# A nanobody against a Rieske protein

The surface this nanobody covers lies in the strands and loops near the N-terminus of a Rieske (2Fe-2S) protein from Candidatus Hydrogenedentes. It mixes aliphatic side chains with charged groups and exposed backbone. All structures and binding changes described here come from a computational model, and none has been observed experimentally.

Target sequence: MDFIRIAKTSEFEGVSMRSYRILGRHVGVFREPDGRFRAMEVGCRHQNADLTQARLRGDVATCPRHGWQYNMATGECLKGDGQRLRPYHCRVEGENILISALPVRSGETPETGPAKTPAE

Starting nanobody (VHH): QVQLQESGGGLVQAGGSLRLSCAASGTTFSIFAMGWYRQAPGKERELVAGIIGSSYIDYADSVKSRFTISRDNAKNTVYLQMNSLKPEDTAVYYCAAQSYSSPGVEYWGQGTQVTVSS

This is the structural model for those sequences.
Amino acid sequence: MDFIRIAKTSEFEGVSMRSYRILGRHVGVFREPDGRFRAMEVGCRHQNADLTQARLRGDVATCPRHGWQYNMATGECLKGDGQRLRPYHCRVEGENILISALPVRSGETPETGPAKTPAE
Amino acid sequence: QVQLQESGGGLVQAGGSLRLSCAASGTTFSIFAMGWYRQAPGKERELVAGIIGSSYIDYADSVKSRFTISRDNAKNTVYLQMNSLKPEDTAVYYCAAQSYSSPGVEYWGQGTQVTVSS
Repeated sequence: MDFIRIAKTSEFEGVSMRSYRILGRHVGVFREPDGRFRAMEVGCRHQNADLTQARLRGDVATCPRHGWQYNMATGECLKGDGQRLRPYHCRVEGENILISALPVRSGETPETGPAKTPAE
Repeated sequence: QVQLQESGGGLVQAGGSLRLSCAASGTTFSIFAMGWYRQAPGKERELVAGIIGSSYIDYADSVKSRFTISRDNAKNTVYLQMNSLKPEDTAVYYCAAQSYSSPGVEYWGQGTQVTVSS
């Protein structure tokens, strides 16, 4: 399974969510309250707007283009075409945040980081 | 020192097929997301298809089911198979490479013209 380095953990000091662009794709990386990292599609499925820059009410992002709505914690489509935002496998190796090249397969549980326990 | 060279463009009748190739020199493809962009006269350059690792990523809606992107890392080559071509597909097609740590495309080919006659 191909993993790619998308970010460093230091980019999330004081920030819990960032988007990254690979060609035409918006990928979101999230730091959870327990310190784990996860990754998910954050391009609105209608016109690929970056949902991390959309209005958030709780976990719900509302796309500014046509008002499609997604739960950013789960990826669930709340208003739109019914297709979820797909998660990626996410690992942390040293200071590097890695994601799978493909979204997680249907029925498979996404990995979340960190892969290495911080001991300080 | 990365150079991208497209080939396979040309003139084709509507409904026909072309296969574009993009060969890289100076590095290995495995560290890049690879894509095909196109620019029609008077329009902005747009992503047509993208591939990360060994797997497809994205197709523009206007080309879904008609175009297929693939790569051969042993040959440092990425391909765009274009079927059921329409006059609206007429454009200069560009190969693009983006390293995963880069905020955008780092390398562009010089482009290859595709012209689809009605």

Numbering runs sequentially along each chain, without an antibody scheme. Substitutions are always in the binder, and each mutant is built on and compared with the current lead, initially the starting nanobody.

## CDR2 and the target's Ile22 to Arg25 segment

G50V replaces a CDR2 glycine that only grazes target Leu23. With G50V in place, predicted binding is far weaker than for the current lead. The model finds no reliable complex, perhaps because a branched side chain has no room so close to that leucine.

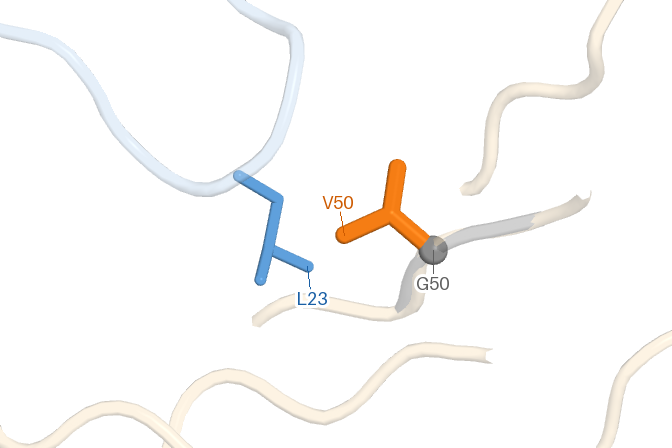
G50V overlaid on the earlier pose near target Leu23, with the old residue gray, the new side chain orange and the target blue. Each close-up shows one of several predicted models, with close polar atoms joined by dashes; the description keeps to bonds found in a majority of the models.

D58N alters the CDR2 aspartate that forms a salt bridge with target Arg25. In the model, D58N appears to impair binding severely, and the docking becomes uncertain. Asparagine keeps the size of aspartate but lacks its charge, so the ion pair is probably what matters.

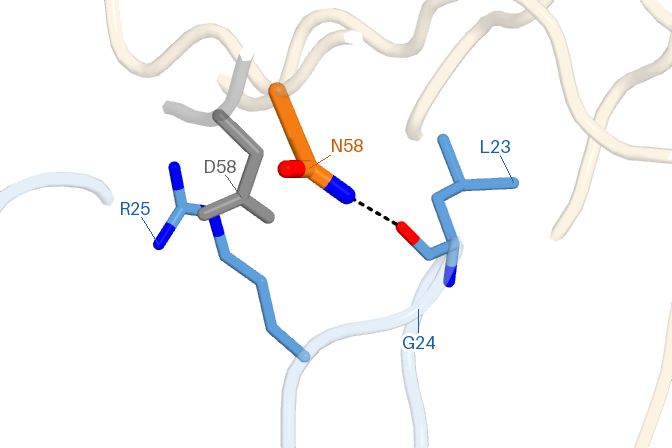
D58N with target Leu23, Gly24 and Arg25.

The next mutant combines I51S, I52F and Y100S. In CDR2, Ile51 brushes target Leu23 and Ile52 rests on target Ile22, while CDR3's Tyr100 covers target Ile4 and Ile22. With these included, the binder is expected to underperform the current lead. No dependable structure emerges. Hydrophobic packing may suffer, but the three effects cannot be separated.

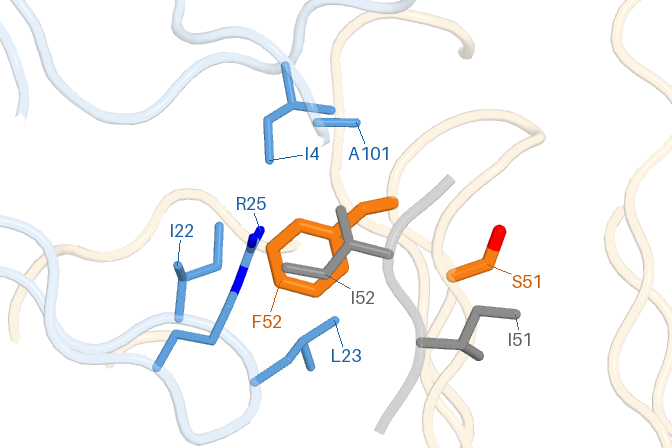
I52F and I51S with target Ile4, Ile22, Leu23, Arg25 and Ala101.

S54R, I57T and Q98D come together. The backbone of binder Ser54 hydrogen-bonds to target Asp2, and Ile57 has no lasting contact. Gln98, in CDR3, hydrogen-bonds to the backbone of target Arg21 and Leu23 and lies against Ile22. This mutant is predicted to be less able to bind, and its placement is unresolved. One possible cause is that aspartate, unlike an amide, cannot donate hydrogen bonds to backbone carbonyls.

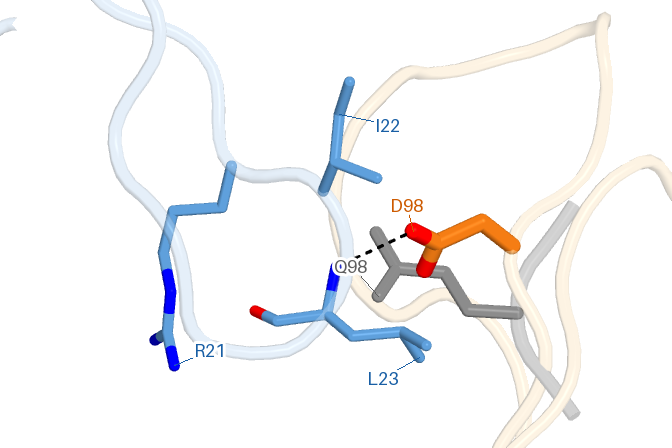
Q98D with target Arg21, Ile22 and Leu23.

## The CDR2 turn and the CDR3 loop

G53R and Y56W change CDR2 residues with only faint contacts, Gly53 to target Asp2 and Tyr56 to target Arg25 and Leu102. The pair seems binding-neutral in the model. Arg53 lies along target Asp2 and Ile4 and hydrogen-bonds to the Phe3 backbone, while Trp56 spreads over target Arg25, Tyr88, Ala101 and Leu102. Binder Ser54 loses its bond to target Asp2, which may offset the added surface.

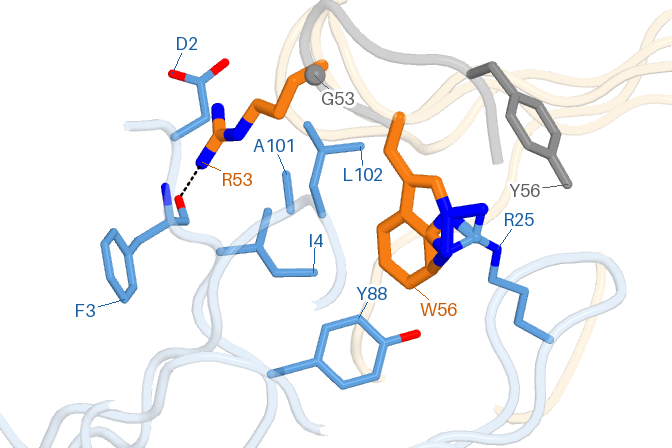
Y56W and G53R with target Asp2, Phe3, Ile4, Arg25, Tyr88, Ala101 and Leu102.

I52L and S102L replace the isoleucine resting on target Ile22 and a CDR3 serine that skims target Arg21. For this binder, the combination greatly hinders predicted binding, leaving no trustworthy complex. Leucine branches at a different carbon from isoleucine, which could spoil a close fit at position 52, although either substitution might be responsible.

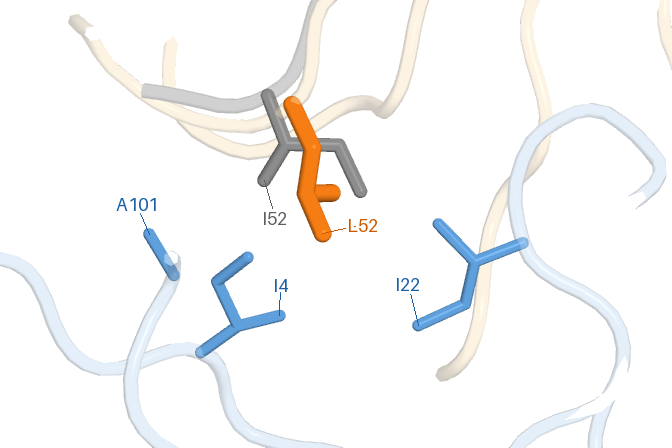
I52L with target Ile4, Ile22 and Ala101.

Y100N is paired with S102L, removing the ring over target Ile4 and Ile22 and the serine near target Arg21. Computed binding is about the same as for the current lead. The backbone of binder Asn100 bonds to target Arg5, and the new leucine makes no steady contact. Binder Phe32, Tyr37 and Pro103 settle on target Ile4, Leu23 and Ile6, respectively, perhaps compensating for the ring. Since S102L is tolerated here, I52L is the likelier problem in the previous mutant.

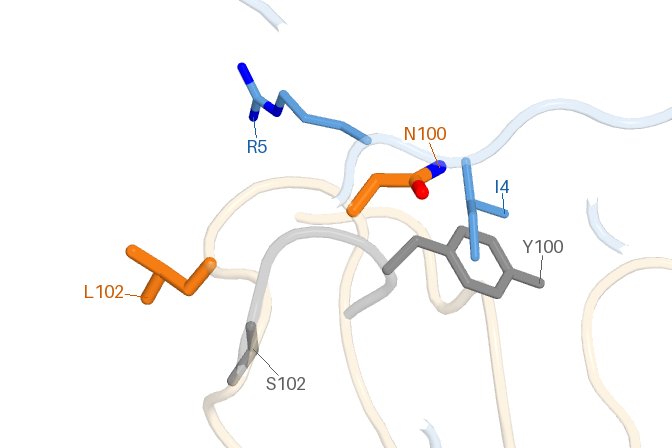
Y100N and S102L with target Ile4 and Arg5, the old binder overlaid on the new pose.

Y56D replaces the tyrosine that lightly touches target Arg25 and Leu102. It appears to impair predicted binding, and the model cannot place the binder securely. A carboxylate might be expected to suit the arginine, but it may be poorly accommodated beside the leucine and the binder's own Asp58.

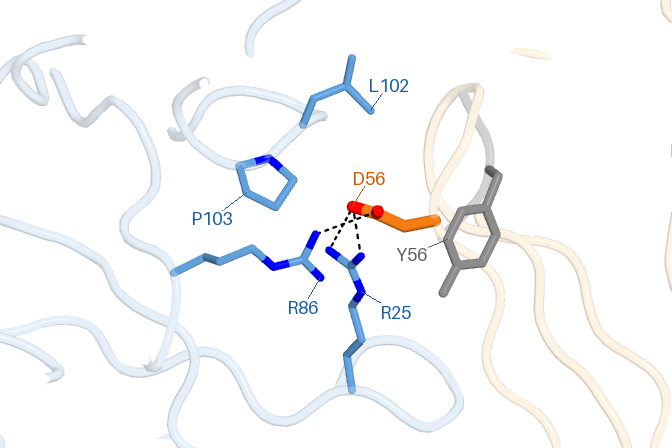
Y56D with target Arg25, Arg86, Leu102 and Pro103.

Y56S, Q98N and G104N alter that same tyrosine, the glutamine bonded to the backbone of target Arg21 and Leu23, and a CDR3 glycine with no stable contact. With all three included, the binder is predicted to outbind the current lead by a wide margin, and they are carried forward.

The binder shifts on the target. Ser56 hydrogen-bonds to target Asp2 through both backbone and side chain and contacts target Leu102, while the backbone of binder Ser55 also bonds to that aspartate. Asn98 keeps the glutamine's backbone bonds, and Asn104 just reaches target Tyr20 and Arg21. Framework Tyr37 now lies on target Leu23 and bonds to its backbone, whereas binder Tyr100 leaves target Ile22. Shorter side chains at 56 and 98 may permit closer seating, but no substitution can be credited alone.

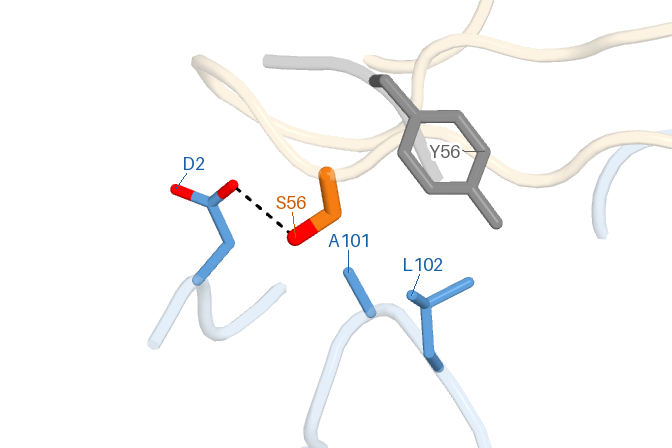
Y56S with target Asp2, Ala101 and Leu102, the old binder overlaid on the new pose.

## Around target Asp2 and Leu23

S54P replaces a serine whose backbone and side chain both now hydrogen-bond to target Asp2. The mutant is computed to be just as able to bind as the current lead, which stays unchanged. Proline can donate neither bond and simply rests against the aspartate. The neighbouring binder serines probably hold it well enough.

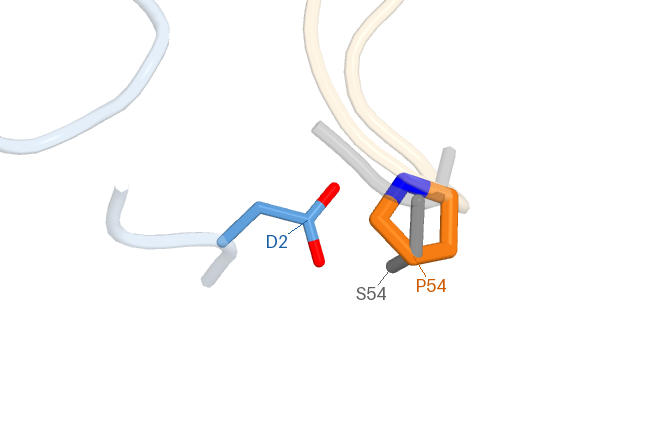
S54P with target Asp2.

I52L, S55N and D58L all fall in CDR2. Ile52 now nestles among target Ile4, Ile22, Leu23 and Ala101, Ser55 bonds to target Asp2, and Asp58 pairs with target Arg25 while touching Leu102. The set seems to hurt predicted binding badly, and no convincing arrangement is found. Losing the charge at 58 and reshaping 52 both echo earlier losses, while the effect of S55N is unknown.

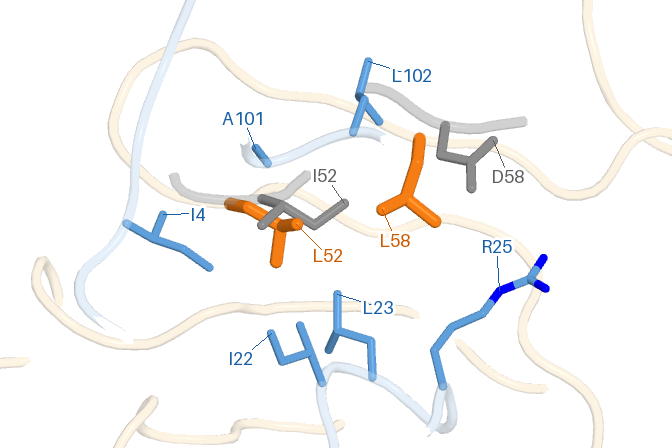
I52L and D58L with target Ile4, Ile22, Leu23, Arg25, Ala101 and Leu102.

G35W, S54K and S56V replace a CDR1 glycine at the edge of target Leu23 and two serines bonded to target Asp2. Together they strongly hinder modelled binding, leaving the binder's position in doubt. Tryptophan may crowd the leucine, and valine lacks the hydroxyl that Ser56 offers the aspartate.

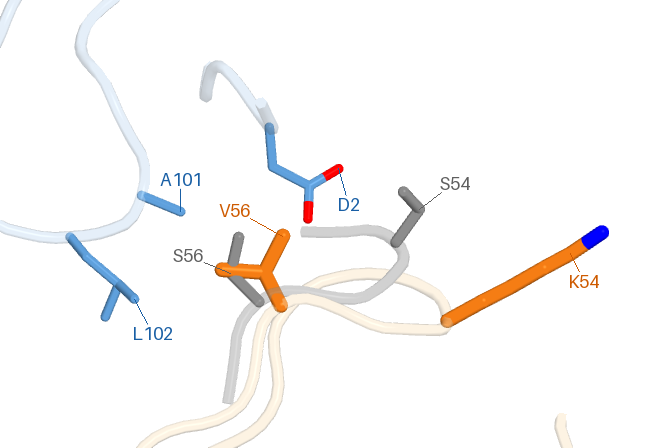
S56V and S54K overlaid on the earlier pose, with target Asp2, Ala101 and Leu102.

G35S and A97I change small residues in CDR1 and CDR3, each in slight contact with target Leu23. With these in place, predicted binding is much weaker than for the current lead, and no firm structure results. As with G50V, added bulk probably takes space that the target's leucine needs.

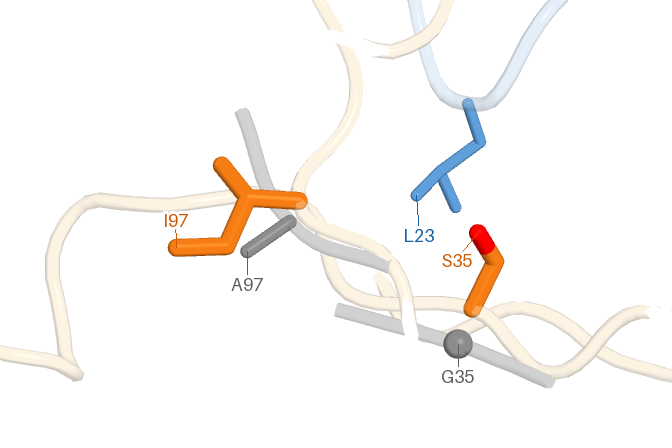
G35S and A97I overlaid on the earlier pose, with target Leu23.

## CDR3 and the charged edges of the site

S101G removes a CDR3 side chain that has no persistent target contact. It appears to improve binding in the model and joins the current lead. Gly101 only brushes target Ile6 and Tyr20, but binder Asn98 gains a hydrogen bond to the backbone of target Ile22. Glycine's conformational freedom may let the loop settle more comfortably.

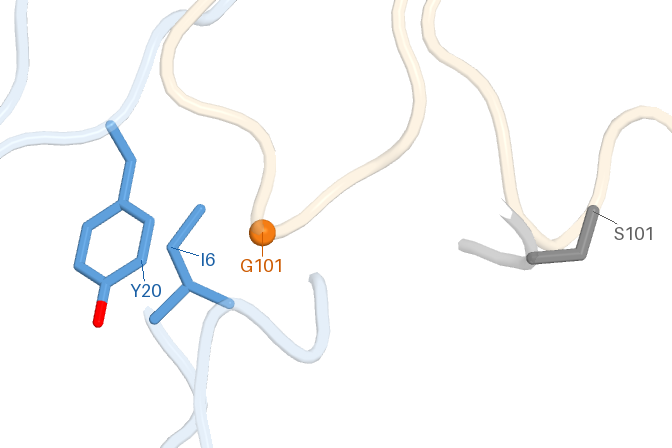
S101G with target Ile6 and Tyr20, the old binder overlaid on the new pose.

G50N and Y100L replace the glycine beside target Leu23 and the tyrosine on target Ile4. With both included, the binder is expected to fall far short of the current lead. The complex is too uncertain to interpret, but position 50 is the stronger suspect: valine there was also very costly, whereas Tyr100 has been replaced once without loss.

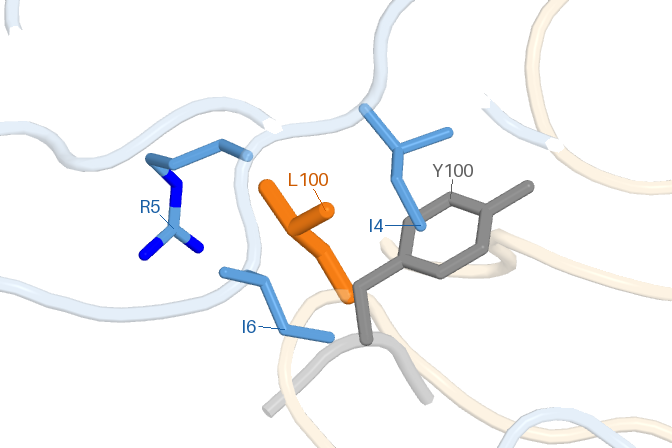
Y100L overlaid on the earlier pose, with target Ile4, Arg5 and Ile6.

D58Q changes the aspartate that pairs with target Arg25 and touches Leu102. The mutant is predicted to be less able to bind. Gln58 still contacts the leucine, but its link to the arginine is now only a hydrogen bond. Elsewhere, binder Phe32 gains contact with target Ile4 and Ile22, while binder Tyr100 leaves target Ile4 and Asn98 loses its newest backbone bond. Every neutral replacement at 58 accompanies a loss, which points to a need for negative charge.

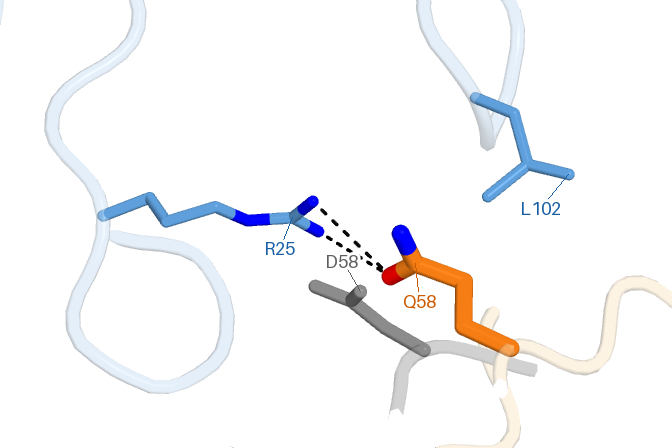
D58Q with target Arg25 and Leu102.

Y100D and G101E replace the ring on target Ile4 and the glycine near target Ile6 and Tyr20. They seem to hurt computed binding greatly. Asp100 hardly reaches target Arg5, Glu101 finds no steady partner, and binder Tyr37 and Leu47 lose their hold on target Gly24. Carboxylates are costly to desolvate, and these apparently gain no salt bridge in return.

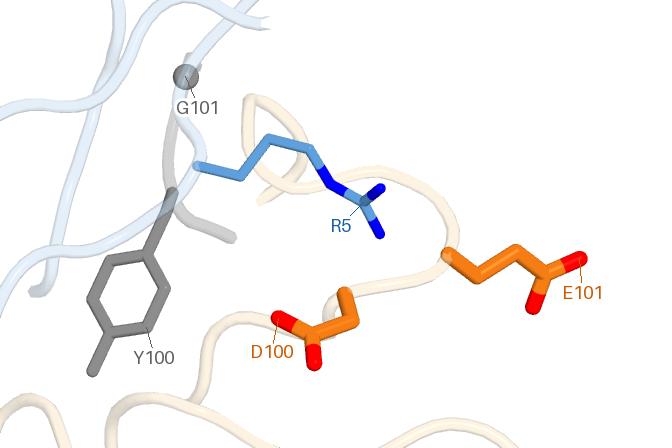
Y100D and G101E with target Arg5, the old binder overlaid on the new pose.

S54R and S99V replace a serine bonded to target Asp2 and a CDR3 serine with no regular contact. For this binder, the pair helps predicted binding, and both are retained. Arg54 keeps the backbone bond to target Asp2 without forming a salt bridge, and Val99 has no steady target contact. Binder Phe32 meets target Ile4 and framework Glu44 meets target Gln47, while binder Asn98 gives up its bond to the target's Ile22 backbone. These contacts do not clearly explain the gain. S54R also appeared in an earlier, weaker mutant, so its own contribution is uncertain.

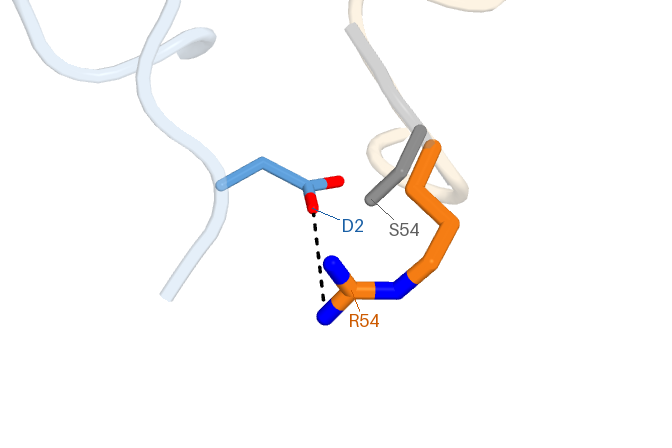
S54R with target Asp2.

## What the target wants from a binder

The best design carries S54R, Y56S, Q98N, S99V, S101G and G104N. Its modelled interface is confident, and it is predicted to bind far better than the starting nanobody.

Final sequence: QVQLQESGGGLVQAGGSLRLSCAASGTTFSIFAMGWYRQAPGKERELVAGIIGRSSIDYADSVKSRFTISRDNAKNTVYLQMNSLKPEDTAVYYCAANVYGSPNVEYWGQGTQVTVSS

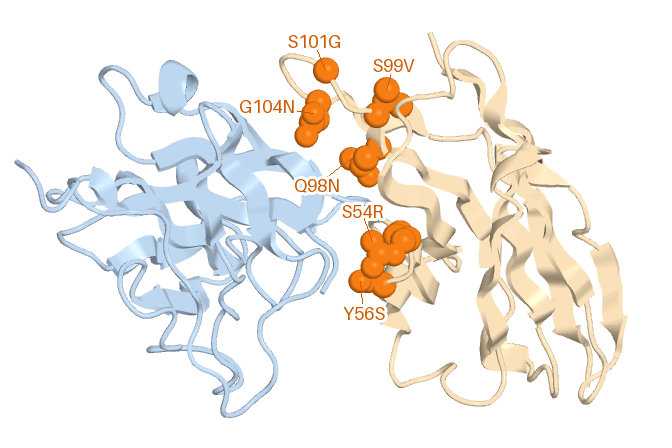
The final complex, with the target pale blue, the binder pale orange and the side chains that differ from the start as orange spheres.

The predictions favor a snug hydrophobic centre, with binder Ala33, Tyr37 and Ile52 against target Leu23, and Phe32 on target Ile4. Isoleucine looks preferable at 52, and binder positions 35, 50 and 97 are best kept small, although only 50 is tested alone.

Around that centre, the predictions favor well-placed polar groups. The best-supported is the negative charge of binder Asp58, facing target Arg25. The backbone of binder residues 54 to 56 and the Ser56 hydroxyl hold target Asp2, with some freedom of side chain at 54. In CDR3, a short amide at 98 bonds to the backbone of target Arg21 and Leu23, a flexible Gly101 and Asn104 bond to target Arg5, and Glu106 pairs with target Arg21.

The changes to avoid, according to the model, are added bulk around target Leu23, a neutral residue at binder position 58, and acidic side chains at 56 or at 100 and 101 together.